Side-chain requirements of a nanobody against an aldehyde-activating protein

The site considered here, on an aldehyde-activating protein from Pseudomonadota, is chemically mixed. Small nonpolar side chains and prolines lie among charged groups, many of them on loops. A binder must cover the nonpolar surface while compensating the polar groups for any water it displaces. The binder in this case is a nanobody of 118 residues. All structures and outcomes are computed, with each verdict resting on a modelled interface and none on an experiment.

Target sequence: MNVTGGCLCKAVRFEIAAAPITARTCWCRLCQYVGAGSATVNVVFPKSAAKVTGSSAVYRCIADSGAHMNRSFCATCGTHLFSEAEERPHLLIVRAGTLDDPEIGKPEMTIWTKTAPSWACFDPALPQHEGPAPPAK

Starting nanobody sequence: EVQLQASGGGLVQPGGSLRLSCAASGIDISKAIMSWYRQAPGKQREVVATIYNTGFIAYQDSVEGRFTISRDMAKNTVYLQMNSLKPEDTAVYFCNADDPKDPFGLYWGQGTQVTVSS

Here is the predicted structure of the unmutated complex.
Amino acid sequence: MNVTGGCLCKAVRFEIAAAPITARTCWCRLCQYVGAGSATVNVVFPKSAAKVTGSSAVYRCIADSGAHMNRSFCATCGTHLFSEAEERPHLLIVRAGTLDDPEIGKPEMTIWTKTAPSWACFDPALPQHEGPAPPAK
Amino acid sequence: EVQLQASGGGLVQPGGSLRLSCAASGIDISKAIMSWYRQAPGKQREVVATIYNTGFIAYQDSVEGRFTISRDMAKNTVYLQMNSLKPEDTAVYFCNADDPKDPFGLYWGQGTQVTVSS
Repeated sequence: MNVTGGCLCKAVRFEIAAAPITARTCWCRLCQYVGAGSATVNVVFPKSAAKVTGSSAVYRCIADSGAHMNRSFCATCGTHLFSEAEERPHLLIVRAGTLDDPEIGKPEMTIWTKTAPSWACFDPALPQHEGPAPPAK
Repeated sequence: EVQLQASGGGLVQPGGSLRLSCAASGIDISKAIMSWYRQAPGKQREVVATIYNTGFIAYQDSVEGRFTISRDMAKNTVYLQMNSLKPEDTAVYFCNADDPKDPFGLYWGQGTQVTVSS
């Protein structure tokens, strides 16, 4: 499977030679800042499968989970593209809106619903979690 | 509780082979991302090989073609077959399990020493 995408101005492009591991709609407050009034849909891929061309700017922060997050965005057009936890160097998280085929980014669940605004709409067919996703069995 | 028990290290001459094993309990390796890391003296720990829960496999460039990661679902065990070993492969090797759906689901085994010297 070959997944492609990039920022709005195309200065940053990526190719990913793997299917998504998982995808989630996240309503945490940090994701709301990225989503401009909405959640983000975050699609998880093997990091080693990704080839990125062009340079992005990086904002470093601590996620609500305590993870050291590097959030990449295009300095030219502002599109948020990636996040990476320093603790999980084998993973690349891609914003679903940067995918050339957005159907690849179909989320499996909605997380952090407790911080969503009252006017948010959730897909009723998907599992919902008030905080982070529960541990897998 | 999750436990990862790595074994199979030892002393070997350049060009030789070793097979590392990582027996897992408390976690289903078919649903986890399983990795081998190594740490040489004075260096940072680095990922060497990963087998993703999707079946995708990735290797560090310096070991590709020489190392093979595999898993046995019936034994809940991950292996690293290391062939054509070089002195620069000398390190402590660690097994790692990552539950991709759990932000706290990252687990480490104890290391096993691999030494490649003539």

Numbering is sequential along each chain, not by an antibody scheme. In the starting model, I33 of the nanobody's CDR1 rests on target H90, CDR2 covers a largely nonpolar patch around target I21 and P46, and CDR3 reaches target R88, H90 and the C-terminal tail. All substitutions are in the nanobody.

1. D98→N, in CDR3, underperforms the starting design by a wide margin in silico. The aspartate packs against target R88 and H90, forming a salt bridge with the arginine and a hydrogen bond with the histidine. With asparagine, the complex can no longer be modelled reliably. Since the amide keeps nearly the same shape but lacks the charge, the lost ion pair is the likely cause.

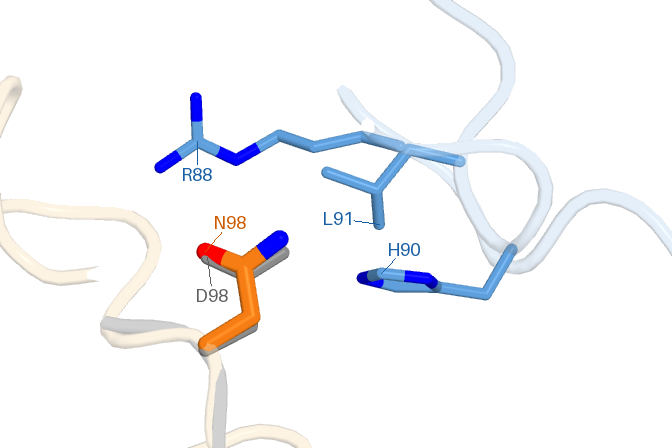
D98→N is overlaid on the earlier pose beside target R88, H90 and L91, with the old side chain gray, the new one orange and target residues blue. These views use one predicted model apiece and draw its polar contacts as dashes; the description keeps to bonds found in a majority of the models.

2. Y52→S/F56→V/D99→N is inferior to the starting design by the score. In CDR2, Y52 lies against target I21, P46 and H90 and hydrogen-bonds to the H90 backbone, while F56 covers target A18, P46 and A49. In CDR3, D99 hydrogen-bonds to the backbone of target A136. The candidate has no dependable binding geometry. Removing both rings plausibly leaves the nonpolar patch uncovered, although their effect cannot be separated from that of D99→N.

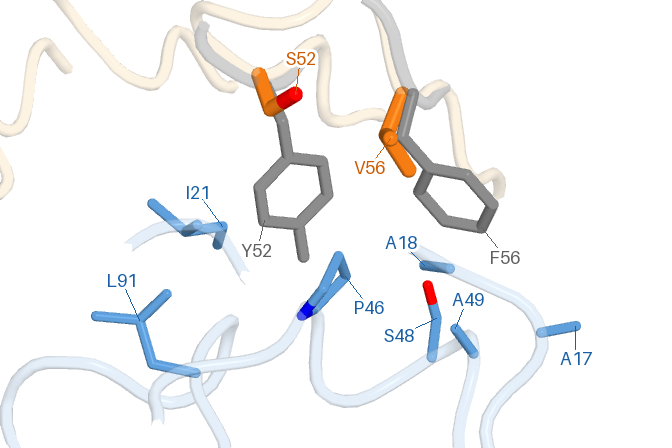
Y52→S and F56→V are superimposed on the earlier pose near target A18, I21, P46 and A49.

3. D98→N/D99→S/F104→L is predicted to impair binding severely, and its placement on the target is uncertain. It neutralizes both the partner of target R88 and the aspartate that holds the target's tail at A136. F104, also in CDR3, only grazes target S65 and R88. Because D98→N is so damaging alone, little can be learned about the other two substitutions.

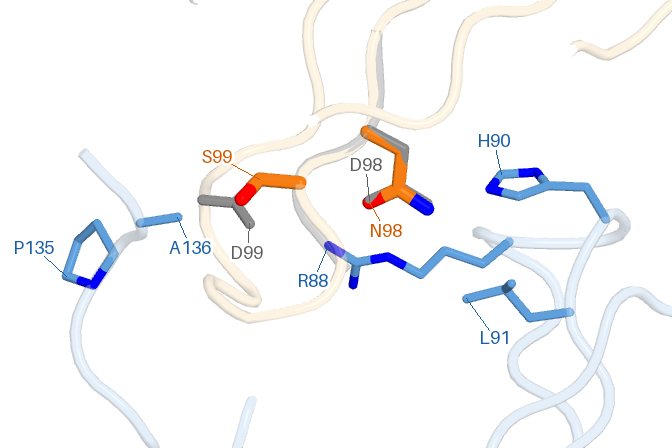
D98→N and D99→S are laid over the earlier pose with target R88, H90, P135 and A136.

4. K31→L, in CDR1, performs on a par with the starting design in silico. The lysine only brushes target K137, and the leucine is similarly remote from A136 and K137. Removing a positive charge near a target lysine might seem helpful, but this position appears too peripheral to matter. The starting design remains the best design so far.

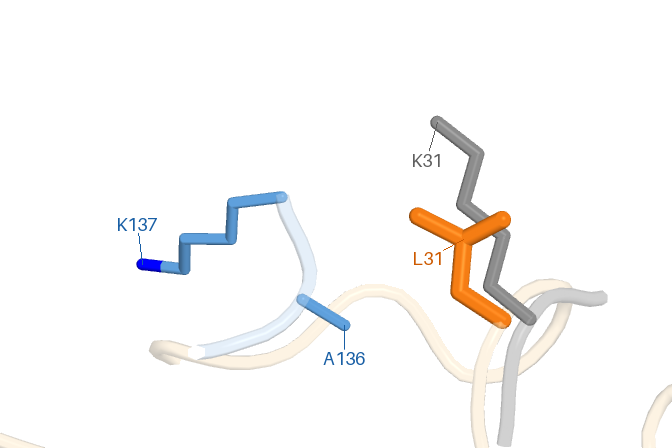
K31→L is shown near target A136 and K137.

5. I33→L/T54→P/P103→K is far inferior by the score. Beforehand, I33 packs against target H90 and T54 against target I21, while P103 contacts target P132 and makes a backbone hydrogen bond to R88. No trustworthy arrangement emerges for the candidate. Adding a proline to CDR2 and removing one from CDR3 could reshape both loops, and the new lysine might be repelled by R88, but no cause is isolated.

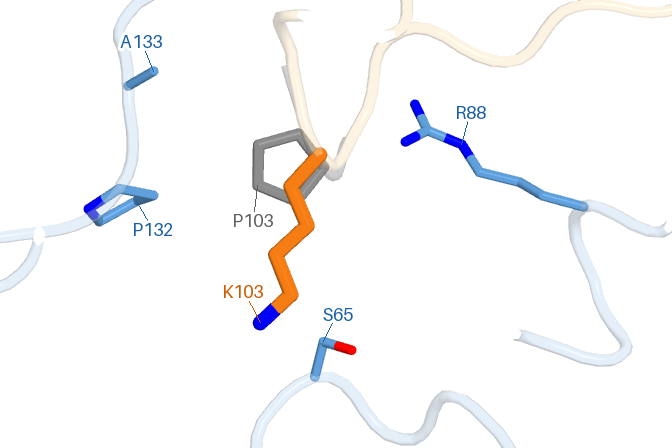
P103→K is shown with target S65, R88, P132 and A133.

6. N53→Y/F56→S/D98→E is predicted to weaken binding greatly, leaving the docking unresolved. N53, in CDR2, has only marginal contact with target I21. Serine cannot cover the surface that F56 does, and glutamate keeps the charge of D98 but carries it one methylene further out. Either could be responsible, as could the added bulk at position 53.

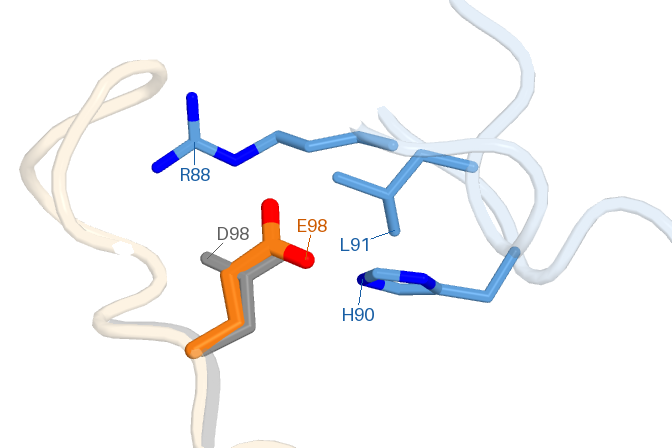
D98→E is overlaid on the earlier pose next to target R88, H90 and L91.

7. P100→Y, in CDR3, strongly outperforms the starting design in silico. The proline packs against target I21 and makes a backbone hydrogen bond to R24. The tyrosine gives up that bond but extends across both I21 and T22. A broad aromatic face probably covers this stretch of target strand more fully, and releasing the proline's constraint may also help the loop settle. This candidate becomes the best design so far.

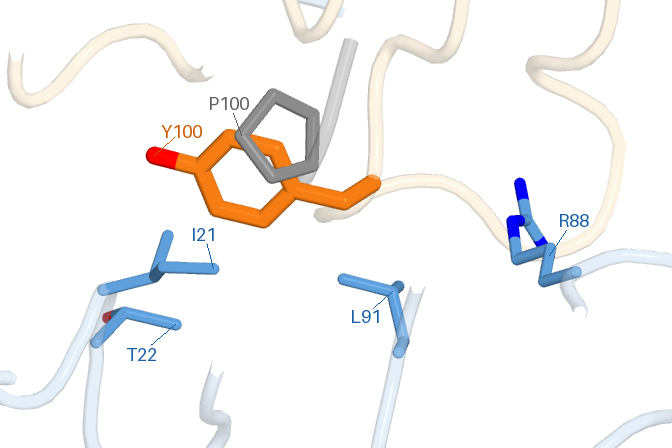
P100→Y is shown with target I21, T22, R88 and L91.

8. A58→S/N96→M/F104→Y is superior by the score to the design carrying Y100 alone. In CDR2, S58 turns a glancing contact with target S48 into a hydrogen bond. In CDR3, M96 packs against target H90, which the asparagine scarcely reached, and Y104 rests on target S65 as the phenylalanine now does. The new hydrogen bond and the added packing are both plausible contributors, though neither is tested alone. All three substitutions join Y100 in the best design so far.

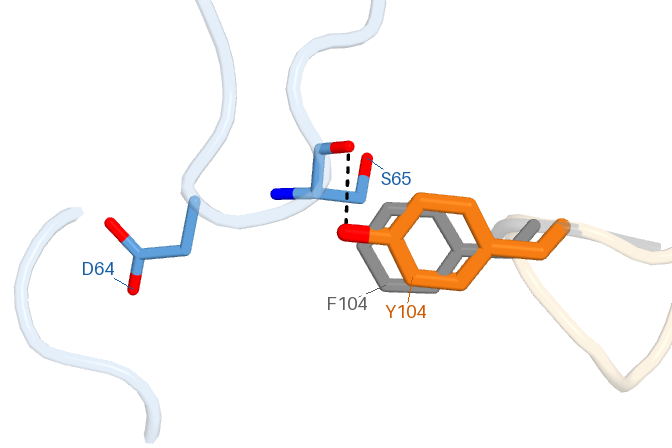
F104→Y is shown beside target D64 and S65.

9. Y52→F/Y100→F/K101→Y is predicted to leave binding essentially unchanged. Both phenylalanines keep the packing of the tyrosines they replace, although F52 loses the hydrogen bond to the backbone of target H90. Y101 retains the lysine's backbone hydrogen bond to target R24, adds one to E108, and packs against T22, R24, M109, A133 and A136. Elsewhere, I33 loses contact with target L91 and T54 with target I21. Gains and losses may cancel, so a more extensive set of contacts need not mean a better design. The candidate is not carried forward.

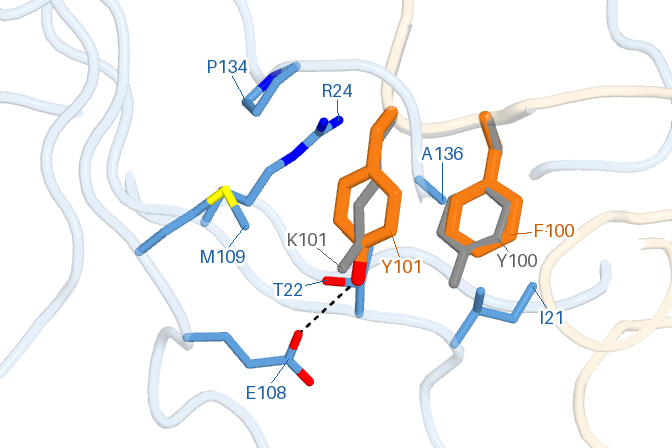
Y100→F and K101→Y are shown among target I21, T22, R24, E108, M109 and A136.

10. F56→Y is about level with the best design so far by the score. Either ring covers target A18, P46 and A49, and the added hydroxyl finds no hydrogen-bonding partner on the target. The ring itself seems to do the work, and F56 is kept.

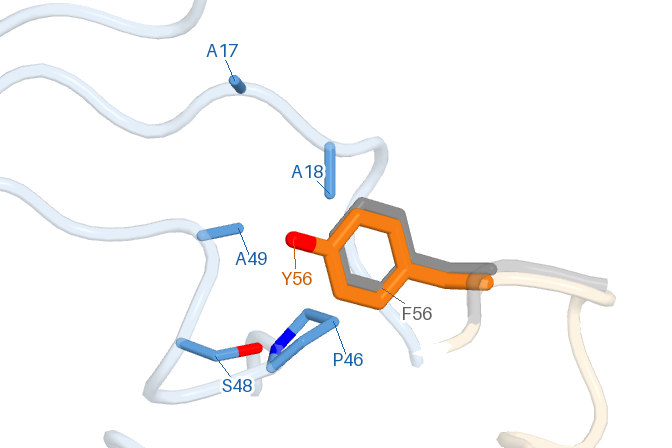
F56→Y is shown against target A18, P46, S48 and A49.

11. D98→H underperforms drastically in silico, with no credible model of the complex. Histidine is bulkier than aspartate and mostly uncharged, so it cannot replace the salt bridge to target R88 and may crowd target H90. As with asparagine, the result points to a need for negative charge, even with the earlier gains in place.

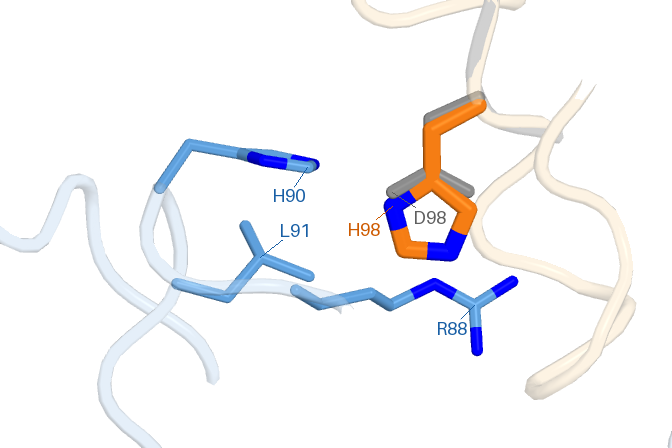
D98→H is superimposed on the earlier pose with target R88, H90 and L91.

12. Y100→V is predicted to impair binding. Valine still touches target I21 but no longer reaches T22. The packing of I33 on target L91 and the backbone hydrogen bond from K101 to target R24 also disappear. Nonpolar character alone is apparently insufficient here, and the reach of the ring may help seat neighbouring residues. Y100 stays.

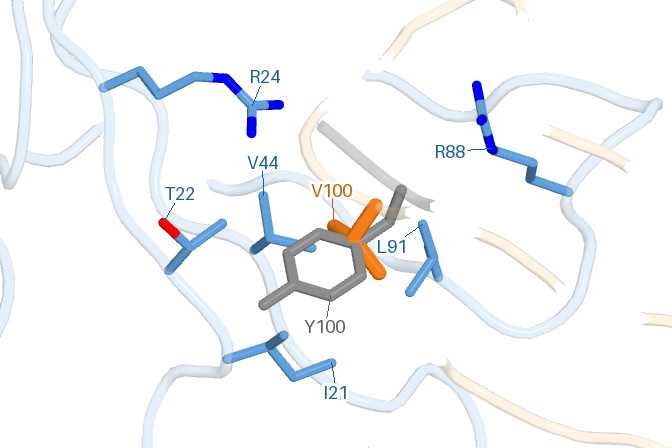
Y100→V is shown with target I21, T22, R24 and L91.

13. D28→L/T54→L/Y104→N is inferior to the best design so far by the score. In CDR1, D28 has only a faint contact with target K137, and the leucine makes no stable one. L54 leaves target I21 and merely skims P20, while N104 loses the packing on target S65. D99 also parts from target P135, and K101 loses its bond to target R24. The decline may reflect several small losses added together.

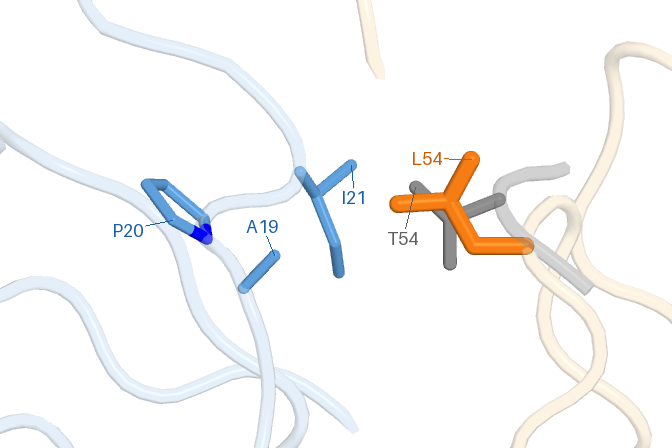
T54→L is shown near target A19, P20 and I21.

14. S58→G/D98→N/G105→S is expected to impair binding heavily, and its position on the target is poorly defined. Glycine removes the hydroxyl that bonds to target S48, while G105, in CDR3, lies at the fringe of target R88. The missing charge at position 98 is probably explanation enough and masks any effect of the others.

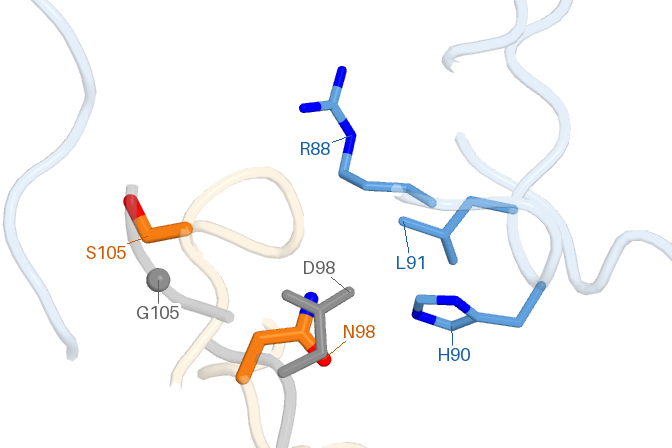
D98→N and G105→S are shown with target R88, H90 and L91.

15. D98→E/P103→Q/Y104→M greatly underperforms the best design so far in silico and yields no reliable geometry. It lengthens the partner of target R88, removes the proline that packs against target S65 and P132, and replaces the ring on S65 with a flexible chain. Both candidates containing E98 fare badly, suggesting that length matters as well as charge, but each carries other substitutions.

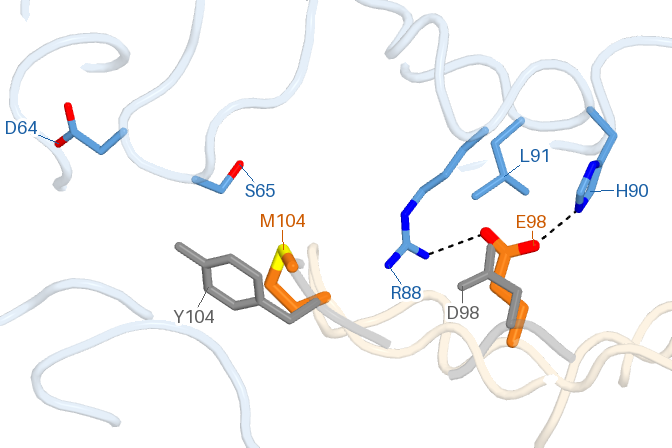
D98→E and Y104→M are shown with target D64, S65, R88 and H90.

16. Y100→P is far inferior by the score. The restored proline packs on target I21 and regains its backbone hydrogen bond to R24, but contact with T22 is lost, as is the bond from K101 to R24. The reversal shows that the tyrosine's predicted advantage persists alongside S58, M96 and Y104.

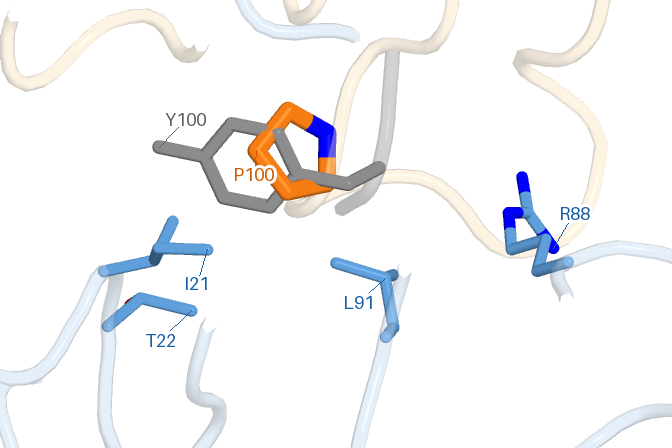
Y100→P is shown with target I21, T22, R88 and L91.

The best design overall is candidate 8, which carries A58→S/N96→M/P100→Y/F104→Y. It is far superior to the starting design in silico, and its interface is modelled with confidence.

Final nanobody sequence: EVQLQASGGGLVQPGGSLRLSCAASGIDISKAIMSWYRQAPGKQREVVATIYNTGFISYQDSVEGRFTISRDMAKNTVYLQMNSLKPEDTAVYFCMADDYKDPYGLYWGQGTQVTVSS

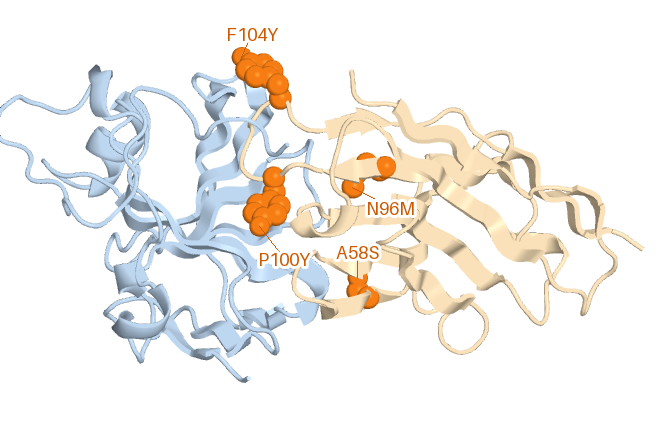
The whole final complex is shown with the target pale blue, the nanobody pale orange and the side chains that differ from the start as orange spheres.

For this target, the predictions favor above all an aspartate at nanobody position 98, paired with target R88 and H90, and an aromatic ring at position 100, spanning target I21 and T22. Tyrosine is the best-supported ring there, with phenylalanine tolerated in one combination. The models also support keeping aromatics at 52 and 56 over the patch around target P46, where position 56 accepts either phenylalanine or tyrosine. S58, M96 and Y104 help as a group, facing target S48, H90 and S65 respectively. I33, T54, D99 and P103 are sensibly retained, though none is varied alone, whereas peripheral position 31 accepts leucine without benefit. The predictions argue against asparagine or histidine at 98 and against proline or valine at 100. Less certainly, they disfavor glutamate at 98 and small side chains in place of the CDR2 rings.